Researcher: The target is an ACT domain-containing protein from Phascolarctobacterium: MFLIGGIKMFEKVLVTGQNDETLLPRVLRVLSKQGAQVRSLRMDAEENRLKLEIQLADVAAAQVAKLLAKQVAVESVATMA

The starting antibody Fv is: VH: QVQLVQSGAEVKKPGASVKVSCKASGYTFTILYLNWMRQAPGQGLEWMGWISPASGFTTYADKFQGRVTFTLDTSISTAYMELSRLRSDDTAVYYCARYSGSKSEGVGLVIWGQGTLVTVSS VL: DVVMTQSPLSLPVTLGQPASISCRSSQSLVDENGDNDLHWYLQKPGQSPQLLIYEASKRASGVPDRFSGSGSGTDFTLKISRVEAEDVGVYYCMQDNPDPDTFGQGTKLEIK

Structure prediction before any mutation:
């Protein structure tokens, strides 16, 4: 558990990509390989886009975000507070 | 149009601190991580760590832990790197750089500041 | 930390001739998707580094096609098919998985 000033650190990662059956499995593979502590994951499907909002508990978000940006179906990655 | 603009060169004495600024423009400051690197004269690049402008969370390379602090002023889209207890071997050009946020930008450190020379001498 | 080793460290080249730079990592850089997390940067004299090649073989936007990258796992190569005067500078390989990001020592390309 990582703390700053006694407060548990969380960061959200927003992934936008193609509405493609491979997007979620690719994202999950990255999270699993990195040992990321996922607090929540929400997926919203639109016509031709998927949006994933991933809340990470241990603030390894920078490394995860770098790797998620590389995934085939992923178009963009951003961080949120 | 996307750019990172750093503060000017500084001359410091051993034991002092230096604070380098990095102002972002042309993109939403809070959504992408900023990295700090340095390059001693005639030497290669050395990663110092990163900061999330969204949350303020930081990671420092082990070598700099305890001497470096990354901070932000999001109202002016600016990140800061402060290095304390300076030694002569801290003389280097310091860079901020941003990772890509989309495949159209490529992958890696795609936007770099122009660099800030910090000279530490008696 | 992943150690990145470049060779040669100094590369004098005649204009119009090819150049080749090697980069080796202390561990495989193949990620979960089978992509190599290895990138090449050029730092021209007096400038900040710029991205040339990402994921071992993909050219960054605006990079001439005389630059190419190849390799996988632990052994990577940057090639310039015909060196031009504007190619002078220091070339770095870099890996960004895992943390910390680590760079090779650099290869200084000069026109002889």
């Amino acid at each position: 558990m990582f703390l700053i000033g006694g407060i548990k650190m969380f960061e959200k990662v927003l992934v936008t990509g193609q509405n493609d059956e491979t997007l979620l499995p690719r994202v999950l593979r990255v999270l699993s390989k990195q040992g990321a502590q996922v607090r929540s994951l929400r997926m919203d499907a639109e016509e031709n886009r998927l949006k994933l909002e991933i809340q990470l508990a241990d603030v390894a978000a920078a490394q995860v975000a770098k790797l998620l940006a590389k995934q085939v179906a992923v178009e963009s990655v951003a961080t949120m507070a | 149009q996307v750019q990172l603009v750093q503060s000017g060169a500084e001359v410091k004495k051993p034991g002092a601190s230096v604070k380098v600024s990095c102002k972002a423009s042309g993109y939403t400051f809070t959504i992408l991580y900023l990295n700090w690197m340095r390059q001693a004269p005639g030497q290669g690049l050395e990663w110092m760590g990163w900061i999330s402008p969204a949350s303020g969370f930081t990671t420092y390379a082990d070598k700099f832990q305890g001497r470096v602090t990354f901070t932000l002023d999001t109202s002016i889209s600016t990140a800061y790197m402060e290095l304390s207890r300076l030694r002569s071997d801290d003389t280097a050009v310091y860079y901020c750089a941003r990772y890509s946020g989309s495949k159209s930008e490529g992958v890696g450190l795609v936007i770099w500041g122009q660099g800030t020379l910090v000279t530490v001498s008696s | 930390d992943v150690v990145m080793t470049q060779s040669p460290l100094s590369l004098p080249v005649t204009l119009g001739q090819p150049a080749s730079i090697s980069c080796r990592s202390s561990q495989s850089l193949v990620d979960e998707n089978g992509d190599n997390d290895l990138h090449w940067y050029l730092q021209k004299p007096g400038q900040s580094p710029q991205l040339l090649i990402y994921e071992a073989s993909k050219r960054a936007s605006g990079v001439p096609d005389r630059f190419s990258g190849s390799g996988s796992g632990t052994d990577f190569t940057l090639k310039i098919s015909r060196v031009e005067a504007e190619d002078v500078g220091v070339y770095y390989c870099m890996q960004d998985n895992p943390d910390p990001d680590t760079f090779g020592q650099g290869t200084k390309l000069e026109i002889k």

Where do they meet?

Modeller: Mainly along the target's helix around A62 to K70 and its strand from E75 to M80, with E11 and K33 nearby. Antibody residues are marked VH or VL and numbered sequentially along each chain; unmarked residues are the target's. All structures and outcomes here are computed, not measured.

Researcher: Good or bad for binding: VH K103→S/VL N33→I?

Modeller: Very bad, by prediction. VH K103 hydrogen-bonds to the backbone of K70 and Q71, and VL N33 to R26 and Q71. The mutant cannot be placed reliably, but serine probably lacks the reach, and isoleucine's side chain cannot hydrogen-bond.

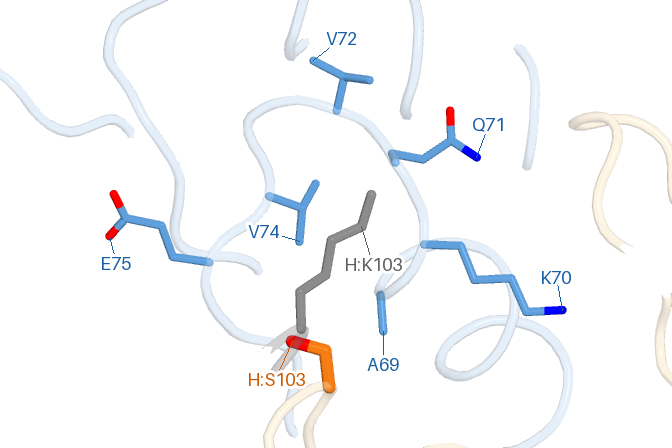
VH K103→S near K70 and Q71, with the old side chain gray, the new one orange and target residues blue. Each close-up shows one of several predicted models, with close polar atoms joined by dashes; the text goes by what most predictions agree on, which may be fewer bonds.

Researcher: Would VH F57→S/VH Y99→I bind any differently from the start?

Modeller: Yes, more weakly in the model. VH F57 rests against F2 and V59, while VH Y99 lies along K66 and hydrogen-bonds to it. The new arrangement is uncertain; losing both rings plausibly leaves those surfaces uncovered.

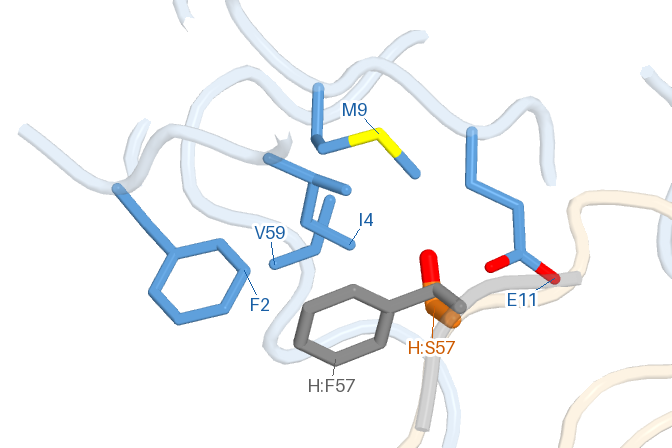
VH F57→S near F2 and V59, laid onto the earlier pose.

Researcher: Does VL N97→L/VL P98→V tighten or loosen the modelled complex?

Modeller: It loosens it. VL N97 hydrogen-bonds to Q63 and touches L67, while VL P98 only grazes Q63. No dependable structure emerges, so a lost hydrogen bond and an altered loop shape are both possible causes.

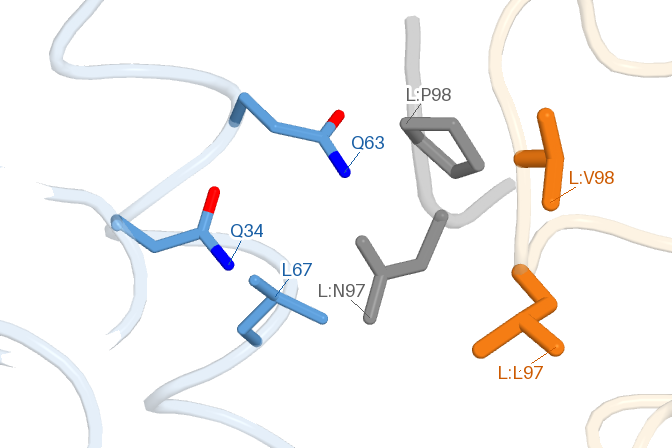
VL N97→L/VL P98→V near Q63 and L67.

Researcher: In what direction, if any, would VH V107→I/VL E32→D move binding?

Modeller: Upward, by prediction. VH I107 meets K70 as the valine does. VL E32 lies against R29 and K33, whereas the shorter aspartate forms a salt bridge with K33. VH K103 also gains a backbone hydrogen bond with E75. The charge pairing may help, though neither mutation is isolated. Both carry forward in the best design so far.

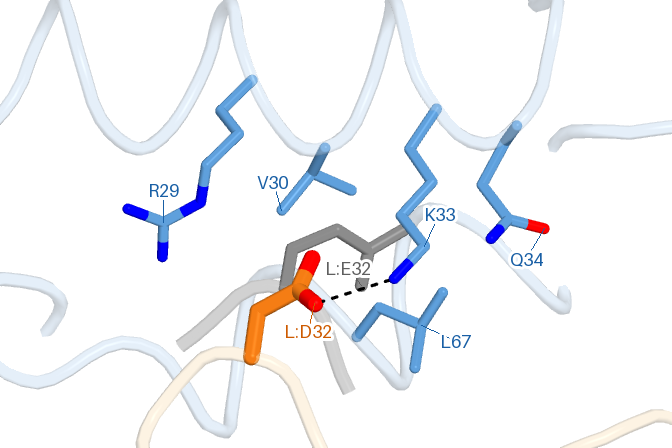
VL E32→D near R29 and K33.

Researcher: What is the expected outcome of VH Y33→K/VL N97→Y/VL D101→W?

Modeller: Probably greatly diminished binding. VH Y33 hydrogen-bonds to E11 and covers A62, A65 and T79; VL N97 bonds to Q63; VL D101 pairs with K66. The new contacts are unresolved, but lysine seems a poor cover for alanines, and two added rings may crowd the helix.

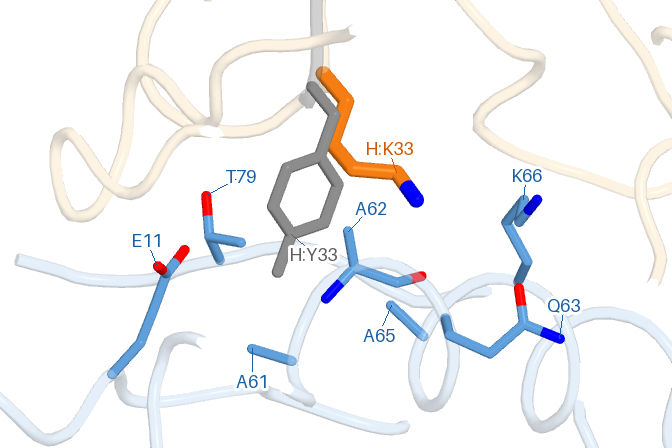
VH Y33→K near E11, A62 and T79, laid onto the earlier pose.

Researcher: Is VH S52→M/VH A54→K good or bad for binding?

Modeller: Predicted to be very bad. VH S52 hydrogen-bonds to E11, and VH A54 tucks against T79 and M80. Without a trustworthy pose, I can only infer that the hydroxyl matters or that long side chains fit poorly.

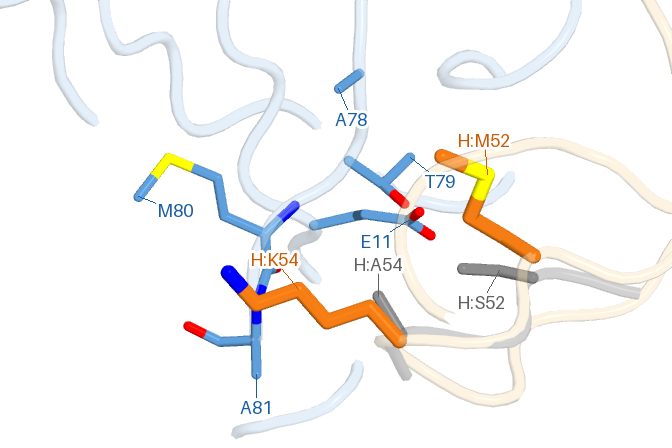
VH S52→M/VH A54→K near E11, T79 and M80, laid onto the earlier pose.

Researcher: Would VH K103→W/VL E55→W/VL N97→I bind differently from the best design so far?

Modeller: Yes, far more weakly in the prediction. VH K103 bonds to the backbone of Q71, V74 and E75, VL E55 skims K70, and VL N97 bonds to Q63. The mutant's placement is unclear; bulky hydrophobic groups probably suit these polar partners poorly.

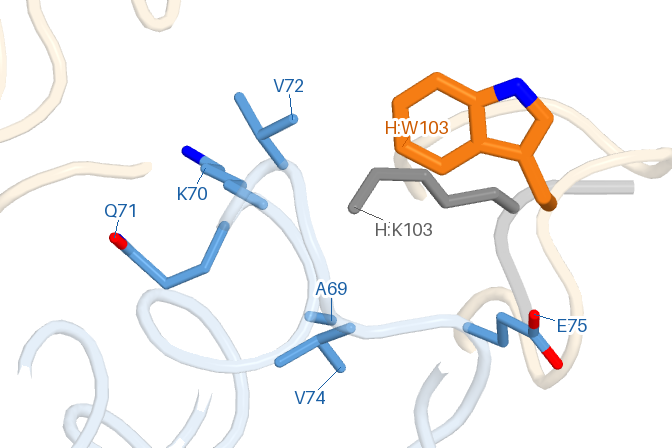
VH K103→W near Q71, V74 and E75, laid onto the earlier pose.

Researcher: In the model, does VH I31→G/VH F57→S/VL N97→L tighten or loosen the complex?

Modeller: It loosens it greatly. VH I31 touches A78 and pairs backbones with T79, and VH F57 covers D58 and V59. Shrinking both while removing the VL N97 amide may cost too much contact, though no reliable structure shows this.

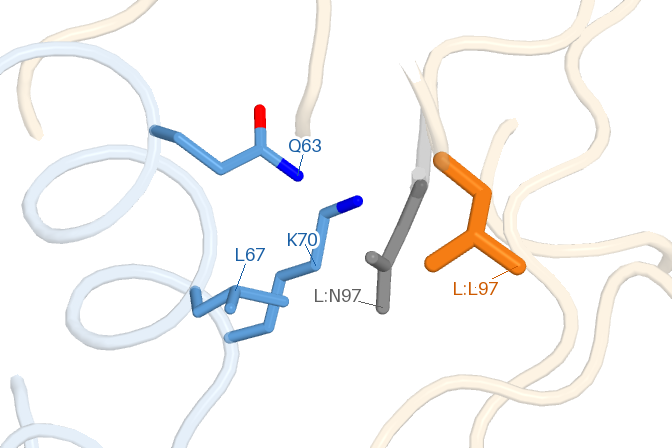
VL N97→L near Q63 and L67.

Researcher: Which way, if any, would VH Y99→L/VL D96→L move binding?

Modeller: Sharply downward, as computed. VH Y99 leans on K66, while VL D96 bonds to K66 through its backbone and salt-bridges K70. Where the leucines sit is uncertain, but they supply neither ring nor charge for these lysines.

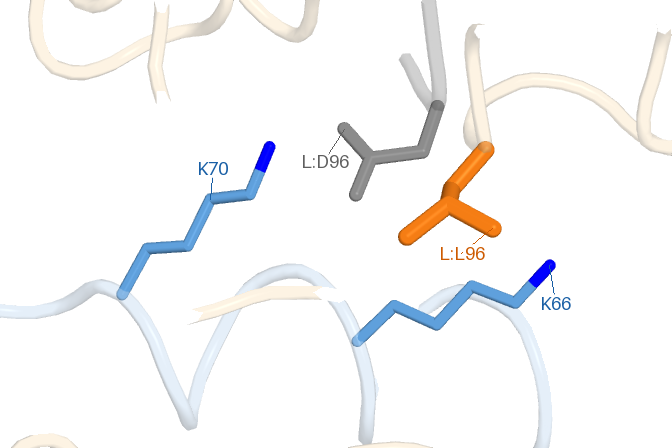
VL D96→L near K66 and K70.

Researcher: What should I expect from VH F57→S/VH G101→Y/VH K103→R?

Modeller: Much weaker predicted binding. VH G101 pairs backbones with V77, near the hydrogen bonds of VH K103. Enlarging both might disturb that pairing, while VH S57 lacks the ring that covers V59. No convincing pose settles the cause.

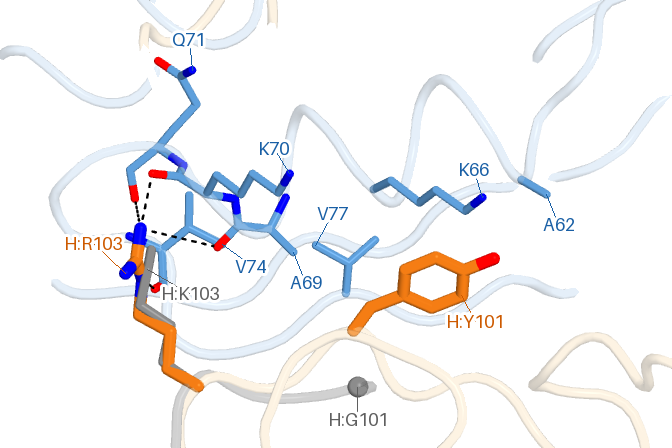
VH G101→Y/VH K103→R near K66, K70 and V77.

Researcher: Good or bad for binding: VH G101→H/VL N33→E/VL D96→I?

Modeller: Neither; it is predicted to be about the same. VH H101 keeps the backbone bond to V77. VL E33 trades contacts with K70 and Q71 for salt bridges to R26 and R29. VL I96 loses the K70 salt bridge, but VL D31 picks one up. Gains and losses may cancel, and these mutations are not kept.

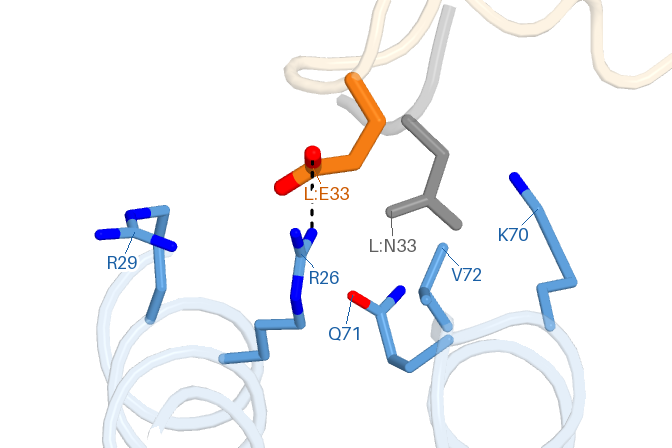
VL N33→E near R26, R29 and Q71.

Researcher: Would VH I31→G/VH F57→S/VH G101→Y bind any differently?

Modeller: Yes, more weakly in the model. VH G31 keeps the T79 backbone bond but loses A78, and VH S57 makes no lasting contact. VH Y101 adds packing against A65, K66 and V77 with its backbone bond intact, so a large residue can fit there. The losses apparently outweigh that gain.

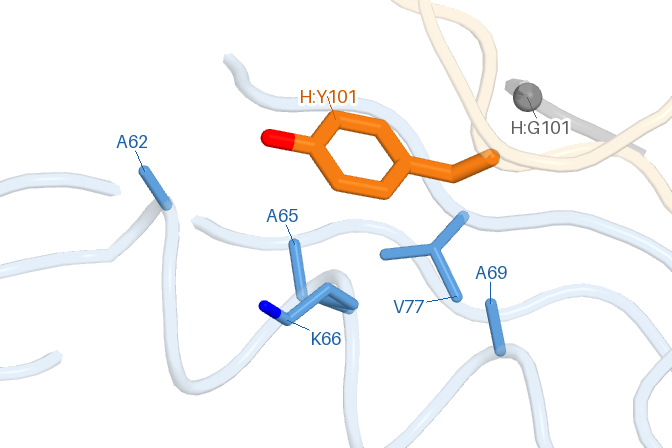
VH G101→Y near A65, K66 and V77.

Researcher: Does VH I31→A/VH G101→L/VL D101→Y tighten or loosen the modelled complex?

Modeller: It tightens it greatly. VH L101 keeps the V77 backbone bond and nestles among A65, K66, A69 and V77, where glycine offers no side chain. VH A31 retains the T79 pairing, and VL Y101 replaces the K66 salt bridge with a hydrogen bond. Filling the space between helix and strand plausibly helps, but the three mutations come together. All carry forward in the best design so far.

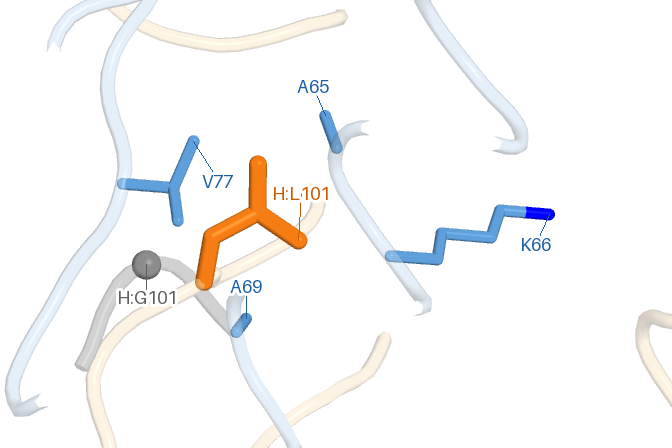
VH G101→L near A65, K66, A69 and V77.

Researcher: In what direction, if any, would VH Y33→F/VL D96→R move binding?

Modeller: Steeply downward, by prediction. VH F33 still touches A62 and T79 but, lacking the hydroxyl, loses hydrogen bonds to E11 and the A62 backbone. VL R96 loses the backbone bond to K66, perhaps repelled by the target's lysines. Either could be responsible.

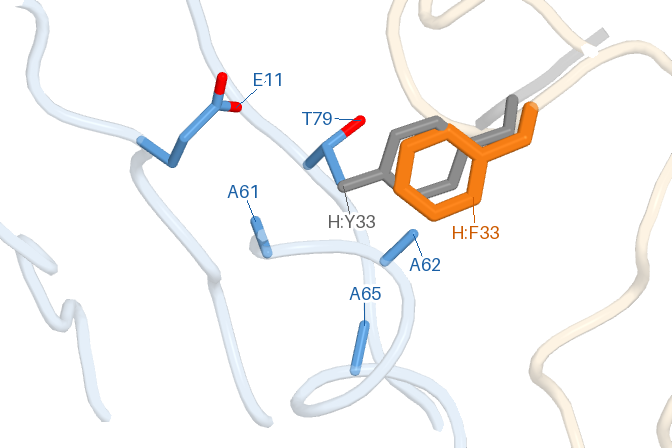
VH Y33→F near E11, A62 and T79.

Researcher: What is the expected outcome of VH L101→G/VL D32→E/VL N97→L?

Modeller: Probably far weaker binding. VH G101 keeps the V77 backbone bond but gives up the leucine's packing. VL E32 retains a hydrogen bond to Q34 and loses the one to K33. VL L97, like the asparagine here, hardly reaches the target. This fits a role for the leucine without isolating it.

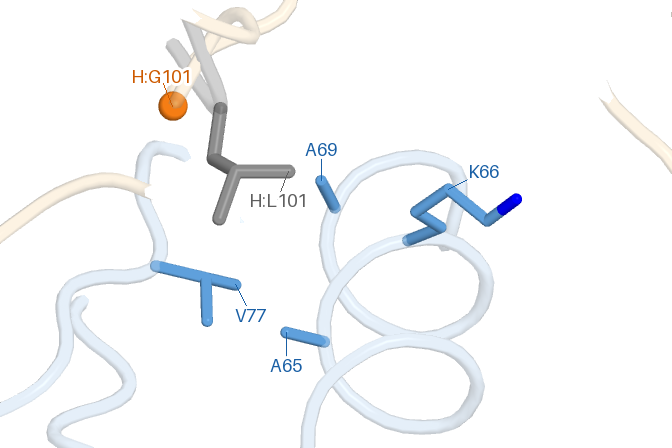
VH L101→G near A65, A69 and V77.

Researcher: Which design comes out best overall?

Modeller: The one carrying VH I31→A/VH G101→L/VH V107→I/VL E32→D/VL D101→Y, predicted to bind far better than the start: VH: QVQLVQSGAEVKKPGASVKVSCKASGYTFTALYLNWMRQAPGQGLEWMGWISPASGFTTYADKFQGRVTFTLDTSISTAYMELSRLRSDDTAVYYCARYSLSKSEGIGLVIWGQGTLVTVSS VL: DVVMTQSPLSLPVTLGQPASISCRSSQSLVDDNGDNDLHWYLQKPGQSPQLLIYEASKRASGVPDRFSGSGSGTDFTLKISRVEAEDVGVYYCMQDNPDPYTFGQGTKLEIK

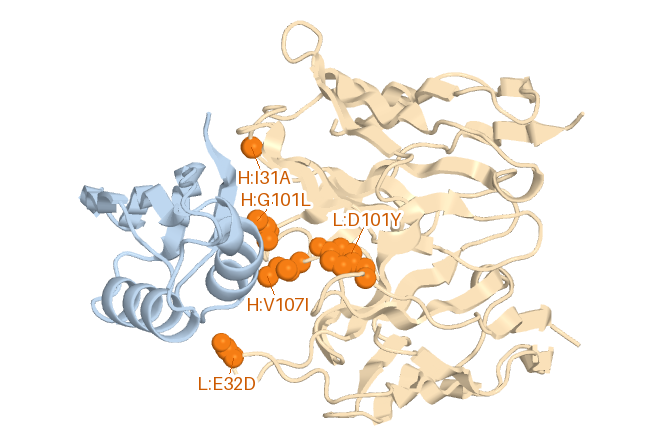
The final complex, with the target pale blue, the binder pale orange and side chains that differ from the start as orange spheres.

Researcher: What does this target want from a binder?

Modeller: The predictions favor backbone pairing with its strand through VH positions 31, 101 and 103. Alanine suffices at VH 31, leucine at VH 101 adds hydrophobic packing, and lysine at VH 103 reaches the target's loop backbone. They also favor hydroxyls facing E11 at VH Y33 and VH S52, a small VH A54, and rings at VH F57 and VH Y99. The target's lysines suit acidic or hydrogen-bonding partners: VL D31 and VL D37 for K70, VL D32 for K33, and VL Y101 for K66.

Avoid stripping those rings or hydroxyls, replacing VH K103, lengthening VH 52 and 54, or putting a positive charge at VL 96. Every mutant replacing VL N97 also fares worse, although its slight final contact does not explain why. Since each mutant combines mutations, these preferences remain inferences.